# Mutating a nanobody against a DUF4286 family protein

The target was a DUF4286 family protein from unclassified Flavobacteriales.

Target sequence: MIIYNVTVTLNENIHSRWVEWIRHEHIPEVLSTRLFKKAVLSRIISDKELTYAIAYYAENSSKLESYKKNYSNQLRQKSFEKFGDSALSFRTELEFIDEFVI

Starting nanobody, numbered sequentially along the chain: QVQLQESGGGSVQPGGSLTLSCAASGYTDDIKVMGWFRQAPGKENEGVAAIYLSDGYPTYADSVKGRFTISRDNAKDTVYLRMNSLKPEDTAIYYCASGRLGGLYPNLYDYWGQGTQVTVSS

Folding the sequences together gives this model.
């Protein structure tokens, strides 16, 4: 399983609008590709910056490669048209190793 | 099992108005989003409007913004699509759908109504 993690730093002036958009429009659009099994939205605890992490879970690297090939550029363009430089993103790809639950 | 029942379809002149209703019944505890989709002859199913039942957040297709309004009742088991300033290109079968996550993306919706015809004749 691969975790496609998107970290987004926001300007304060678009914060509420970005959160409404990411929860109700963007994450549903990414999941509509059926290339990810789930998404987890989290906020970085910081007094210096306004930063969110979205962890998208792909079953394997083939699913993630298909997303990057067929959808990623289009969806990034939509985000840029809406928020421009007020929402800056960084991406990392993680191999899922294990989950520990009590 | 969730059942969706649409009503309010019909024929109108261009510039006219209709209000569609969709009532959800059965096992409804899992429903978080309800939406309206439409299919014109020879075209793919497209999202029209959706509403998150918990907070009433609406989403609209660009083609209907400012003309259509989605809303829900206080019991959160019925949604409405008020369609104003109707155009011939709005002619389609309109489907109600429900699911746990949706927006305007039909493949995220688990339950579908039978559809109601809306005809806007010139």
């Amino acid at each position: 399983m691969i975790i496609y993690n998107v970290t987004v730093t926001l300007n304060e002036n678009i914060h509420s609008r970005w959160v409404e958009w990411i929860r109700h429009e963007h994450i549903p659009e990414v999941l509509s590709t059926r290339l990810f099994k789930k998404a987890v939205l989290s906020r970085i605890i910081s007094d210096k910056e306004l930063t969110y992490a979205i962890a998208y879970y792909a079953e394997n690297s083939s699913k993630l490669e298909s997303y990057k090939k067929n959808y990623s550029n289009q969806l990034r363009q939509k985000s840029f048209e809406k928020f421009g430089d007020s929402a800056l993103s960084f991406r990392t790809e993680l191999e899922f190793i294990d989950e520990f639950v009590i | 099992q969730v059942q969706l029942q649409e009503s309010g379809g019909g024929s109108v002149q261009p510039g006219g108005s209709l209000t569609l209703s969709c009532a959800a019944s059965g096992y409804t505890d899992d429903i978080k989003v309800m939406g309206w989709f439409r299919q014109a002859p020879g075209k793919e199913n497209e999202g029209v409007a959706a509403i998150y039942l918990s907070d009433g957040y609406p989403t609209y297709a660009d083609s209907v913004k400012g003309r259509f309004t989605i809303s829900r009742d206080n019991a959160k088991d019925t949604v409405y699509l008020r369609m104003n300033s109707l155009k011939p290109e709005d002619t389609a079968i309109y489907y109600c759908a429900s699911g746990r996550l949706g927006g305007l993306y039909p493949n995220l919706y688990d339950y579908w109504g039978q559809g109601t015809q809306v005809t806007v004749s010139s």

Every structure and binding outcome here was computed, not measured.

## CDR2 and CDR3 around the target's H24 and P28

The first candidate carried Y52→A in CDR2. The binder's tyrosine had rested against the target's H24 and hydrogen-bonded to its backbone. Against the running best, still the starting design, the mutation likely lost on binding by a wide margin. No reliable complex emerged, probably because alanine has neither a ring to cover the histidine nor a hydroxyl to reach the backbone.

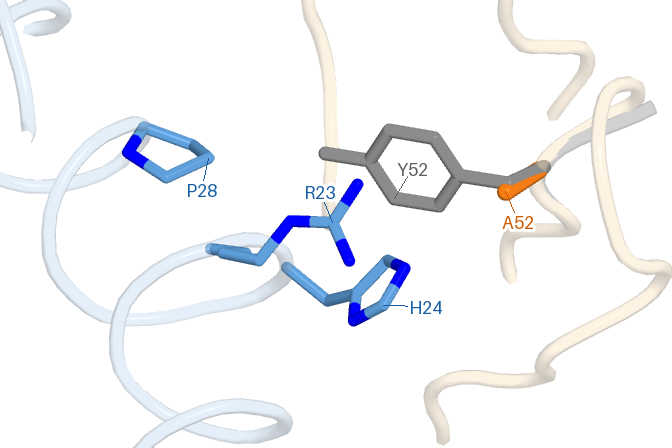
Y52→A overlaid on the earlier pose near R23, H24 and P28, with the old side chain gray, the new one orange and target residues blue. Throughout, dashed lines are the polar contacts of just the one model drawn; the text follows the consensus of the predictions, so the two can differ.

Next, L108→F replaced a CDR3 leucine that lay against the target's P28 and S32. The predicted effect on binding was strongly unfavorable, and the nanobody's placement became uncertain. Phenylalanine is also hydrophobic, so its larger, flatter shape was the likely problem.

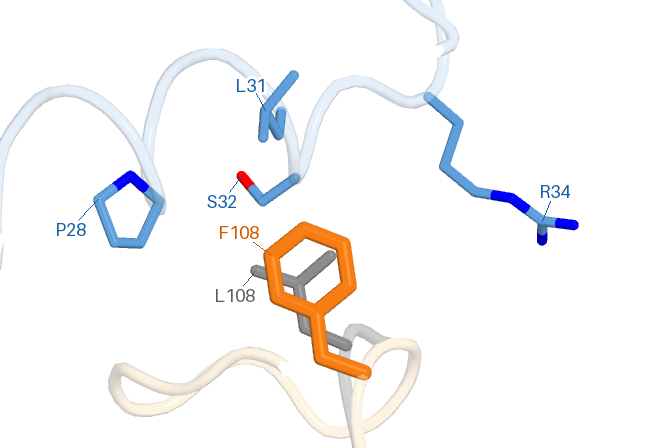
L108→F beside the target's P28, L31, S32 and R34.

G103→A and N107→G came together in CDR3. The glycine had grazed the target's H24 and P28, while the asparagine hydrogen-bonded to the backbone of S32 and, through its own backbone, to R34. With both mutations, the complex was predicted to be far less stable, and it had no dependable arrangement. Losing the asparagine's amide could have freed the loop, but this pair alone could not assign the blame.

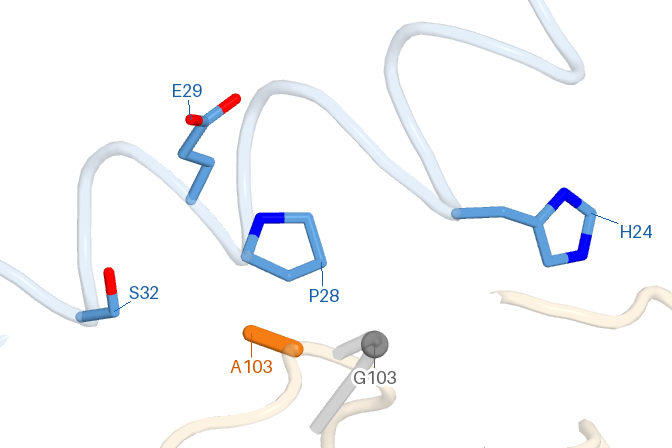
G103→A near the target's H24, P28, E29 and S32.

Y52→M put a flexible chain in place of the binder's ring at the target's H24. One would expect this variant to bind much more weakly than the running best. It found no convincing position, suggesting that hydrophobic bulk could not replace a flat ring with a hydrogen-bonding tip.

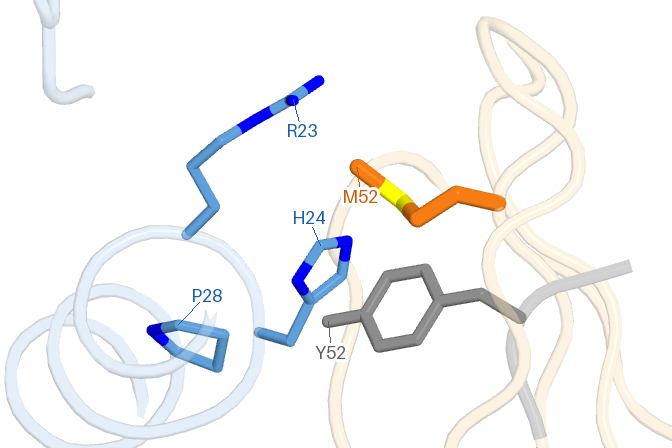
Y52→M beside the target's R23, H24 and P28.

G103→V added a branched side chain where the binder's glycine had skimmed the target's H24 and P28. The computed verdict was strongly destabilizing for binding, with the docking left unresolved. Valine branches right next to the backbone and may have been too wide for the gap.

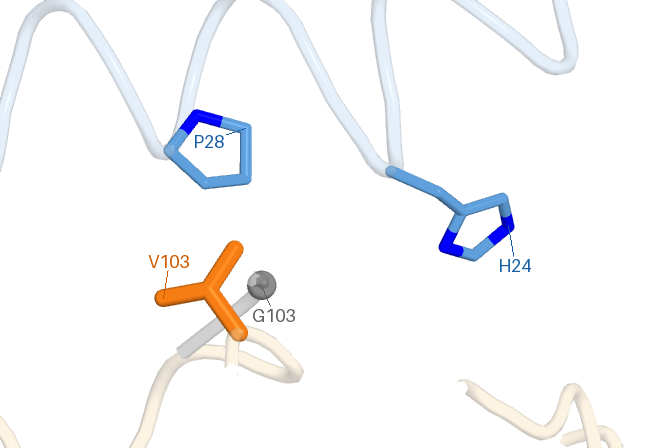
G103→V next to the target's H24 and P28.

## The CDR2 tyrosines and the CDR3 glycine

Y57→K changed a binder tyrosine that leaned on the target's E20 and H24 and hydrogen-bonded to E25. Against the running best, it likely lost heavily on binding, and no trustworthy pose remained. A positive charge might seem suited to those glutamates, but it apparently could not make up for the ring's broad surface and well-placed hydroxyl.

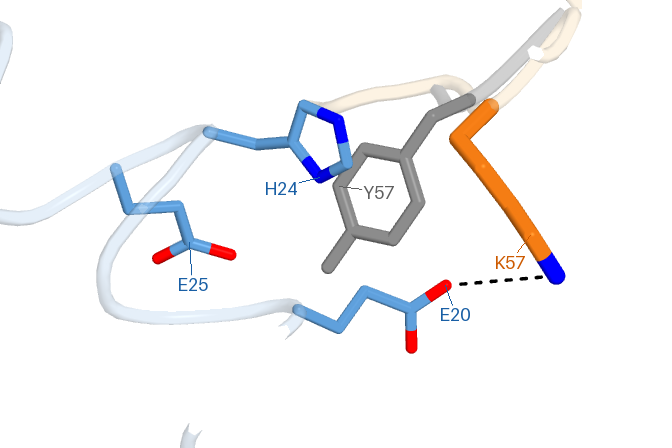
Y57→K among the target's E20, H24 and E25.

Y52→Q offered an amide in place of the binder tyrosine that hydrogen-bonded to the target's H24 backbone. The predicted call was very unfavorable, with no clear binding geometry. Glutamine can donate a hydrogen bond, so the position seemed to need tyrosine's rigidity or reach as well.

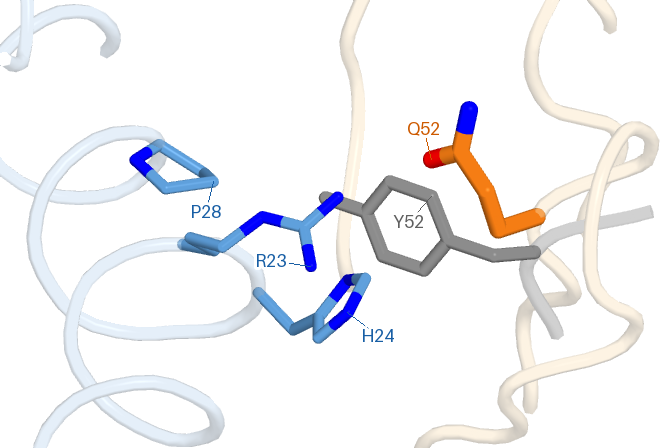
Y52→Q beside the target's R23, H24 and P28.

G103→F introduced a whole ring at the binder glycine's faint contact with the target's H24 and P28. The resulting complex was predicted to be much less stable and could not be modelled with confidence. As with valine, crowding against the helical surface was a plausible cause.

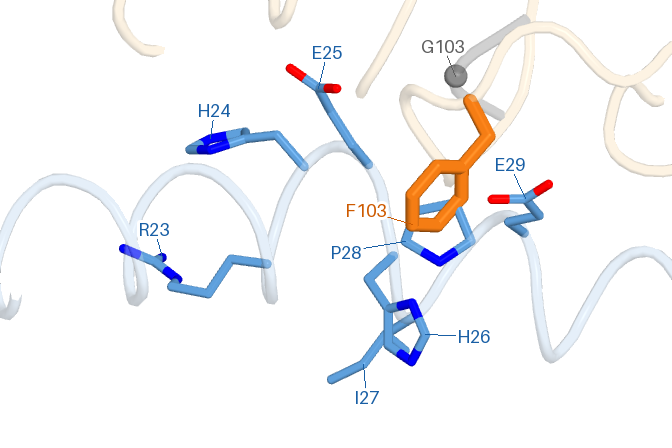
G103→F overlaid on the earlier pose, along the target's R23 through E29.

## The surface from H24 to R34

The next candidate combined D55→L and Y105→N. The CDR2 aspartate had hydrogen-bonded to the target's H24, and the CDR3 tyrosine had covered P28, E29 and S32. One would expect the pair to bind far more weakly than the running best, and no credible complex was found. Leucine has no hydrogen-bonding side chain and asparagine offers much less surface than a ring, so either could have been responsible.

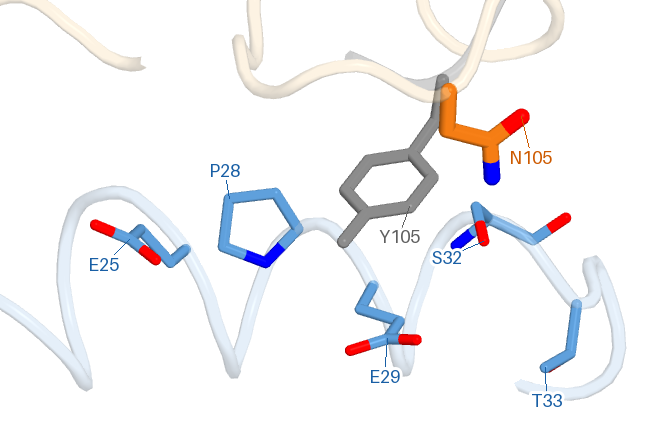
Y105→N overlaid on the earlier pose near the target's E25, P28, E29 and S32.

L101→S and L108→D made two CDR3 leucines polar. Both had touched the target's P28, with the binder's L101 also meeting L31 and its L108 meeting S32. The computed verdict was severely destabilizing, leaving the pose in doubt. Burying an aspartate against a largely nonpolar patch would be costly, although the serine's share was unknown.

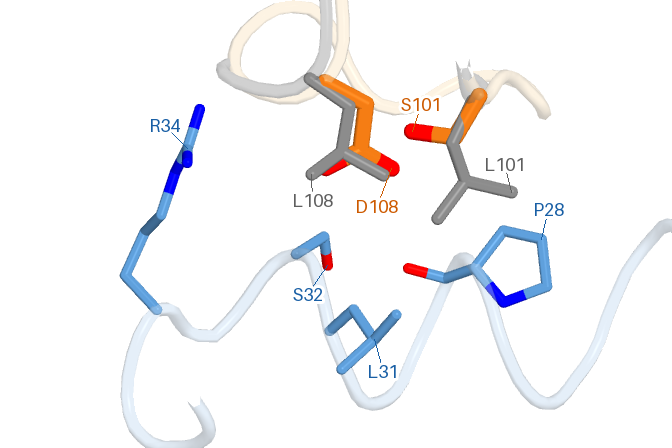
L101→S and L108→D overlaid on the earlier pose by the target's P28, L31, S32 and R34.

Y105→I and L108→P replaced the binder's ring over the target's P28, E29 and S32 and its leucine against P28 and S32. Against the running best, the combination likely lost a great deal on binding. It had no well-defined position on the target. Isoleucine lacks a flat face and proline constrains the backbone, so either may have spoiled the loop's fit.

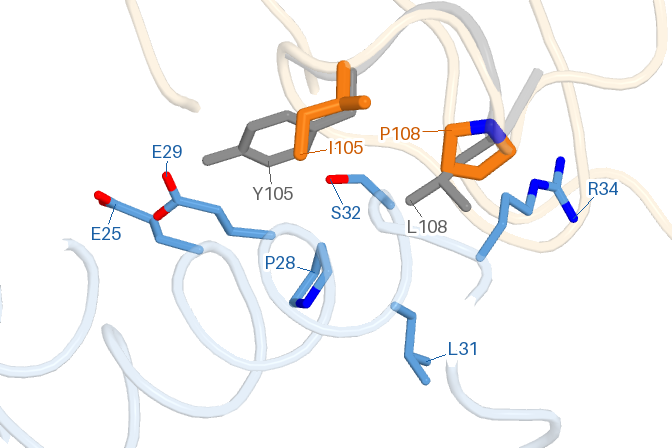
Y105→I and L108→P overlaid on the earlier pose near the target's P28, E29, L31 and S32.

Y52→L was paired with N107→Q, changing the binder's tyrosine at the target's H24 and its asparagine hydrogen-bonded to S32 and R34. The predicted effect was again strongly unfavorable, and the complex stayed uncertain. Leucine lacked the ring and hydroxyl, like the earlier replacements, while glutamine's extra carbon may have carried the amide past its partner. The two effects could not be separated.

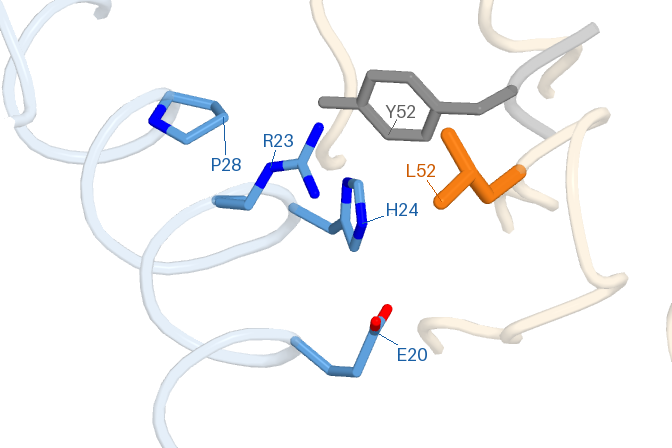
Y52→L near the target's E20, R23, H24 and P28.

## CDR3 along the target's P28, S32 and R34

Y105→W and N107→Y enlarged both the binder's ring over the target's P28, E29 and S32 and the residue that hydrogen-bonded to S32 and R34. With these mutations, the complex was predicted to be less stable. The binder's W105 covered the same residues as before, while Y107 lay against the target's R34 without the asparagine's hydrogen bonds. Their loss was a likely cause, though tryptophan's bulk may have contributed.

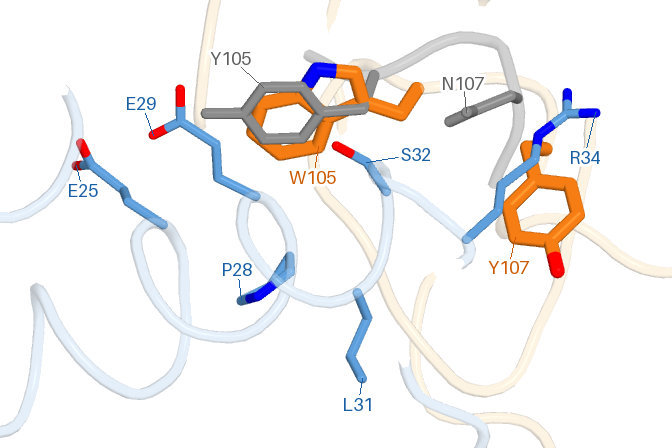
Y105→W and N107→Y along the target's P28, E29, S32 and R34.

N107→T changed only the binder asparagine that linked to the target's S32 and R34. One would expect this variant to bind much more weakly than the running best, and it yielded no reliable pose. Threonine is polar but shorter and branched, so it probably could not reproduce the amide's bond to the S32 backbone.

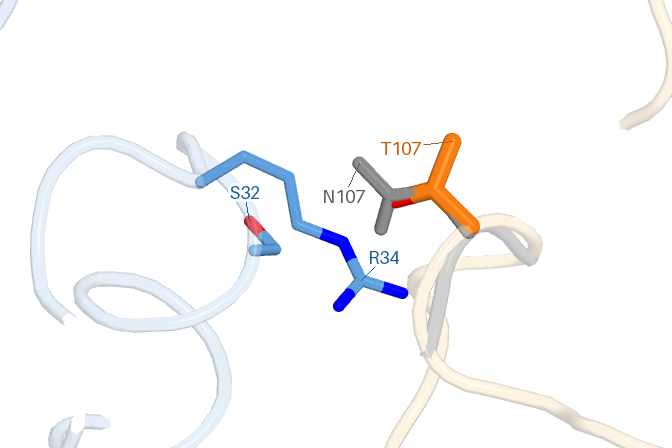
N107→T overlaid on the earlier pose beside the target's S32 and R34.

L101→T and Y105→F altered the binder's leucine against the target's P28 and L31 and its tyrosine over P28, E29 and S32. The computed verdict was stabilizing for binding, and this candidate became the running best. The binder's F105 kept the tyrosine's contacts, suggesting that the hydroxyl was dispensable, while T101 only brushed the target's P28 and L31. These contacts did not explain the gain, and neither mutation was tested alone.

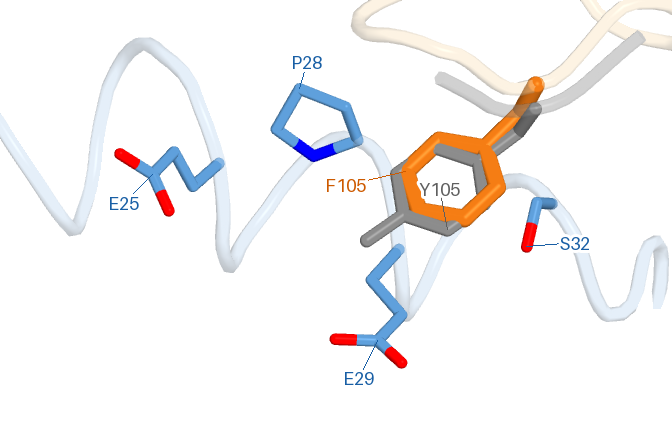
Y105→F over the target's E25, P28, E29 and S32.

## The CDR2 backbone and the gap beside P28

On that new background, P58→T replaced a CDR2 proline that had no steady contact with the target. Against the running best, it likely won on binding, and it was carried forward. The threonine made no lasting contact either, but the neighboring Y57 now also rested against the target's E25. Removing proline's backbone constraint may have let the tyrosine settle closer.

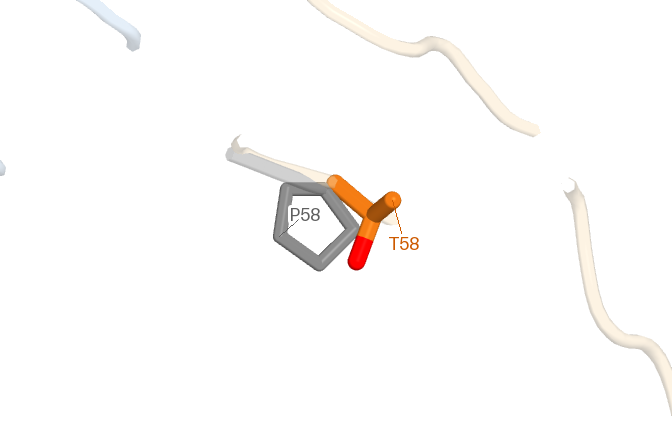
P58→T, with no target residue close enough to be drawn.

G103→A was then made on its own, at the binder glycine that had lightly touched the target's H24 and P28. The predicted call was favorable, and the mutation was kept. Alanine's methyl group sat against the target's P28, apparently filling a space too small for valine or phenylalanine. This pointed to N107→G as the trouble in the earlier pairing, although the surrounding sequence had changed since then.

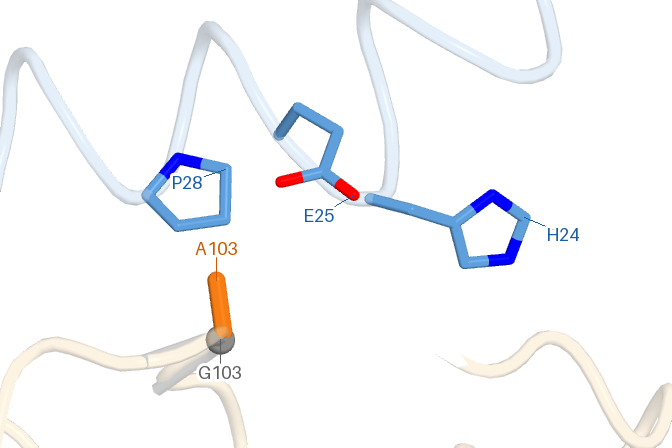
G103→A beside the target's H24, E25 and P28.

## The whole interface

The best design overall carried P58→T, L101→T, G103→A and Y105→F. It was predicted to bind far better than the start, with a confidently modelled interface.

Final sequence: QVQLQESGGGSVQPGGSLTLSCAASGYTDDIKVMGWFRQAPGKENEGVAAIYLSDGYTTYADSVKGRFTISRDNAKDTVYLRMNSLKPEDTAIYYCASGRTGALFPNLYDYWGQGTQVTVSS

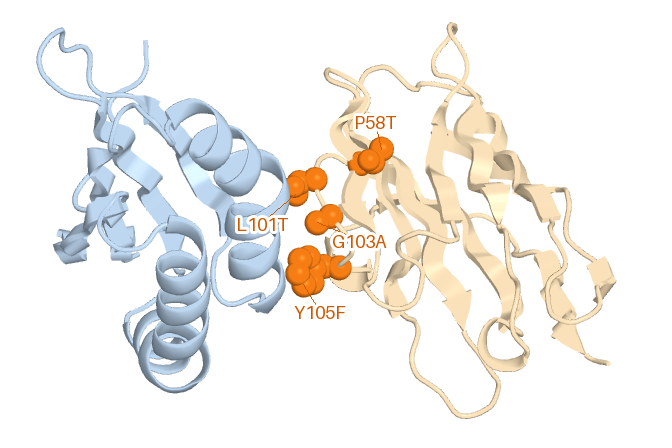
The final complex, with the target pale blue, the binder pale orange and the side chains that differ from the start as orange spheres.

Around the target's helical E20, H24 and E25, the predictions favor aromatic and hydrogen-bonding side chains from CDR2. Keep the binder's Y52 against H24 and its backbone, and Y57 across E20, H24 and E25. The binder's D55 hydrogen-bonded to H24, though it was never mutated alone, and its unmutated T59 touched and hydrogen-bonded to E25 in the final model. Just behind these contacts, threonine is favored over proline at position 58.

Around the target's P28, the predictions favor closely fitted nonpolar groups from CDR3: alanine at 103, an aromatic ring such as phenylalanine at 105, and leucine at 108, which ended up against P28, L31 and S32. Position 101 appears not to need a large hydrophobic residue. At the edge of that patch, the binder's N107 supplies hydrogen bonds to the target's S32 backbone and to R34 in the adjoining loop.

The predictions argue against nonaromatic replacements at the binder's 52, lysine at 57, side chains larger than alanine at 103, phenylalanine at 108, and giving up the asparagine at 107.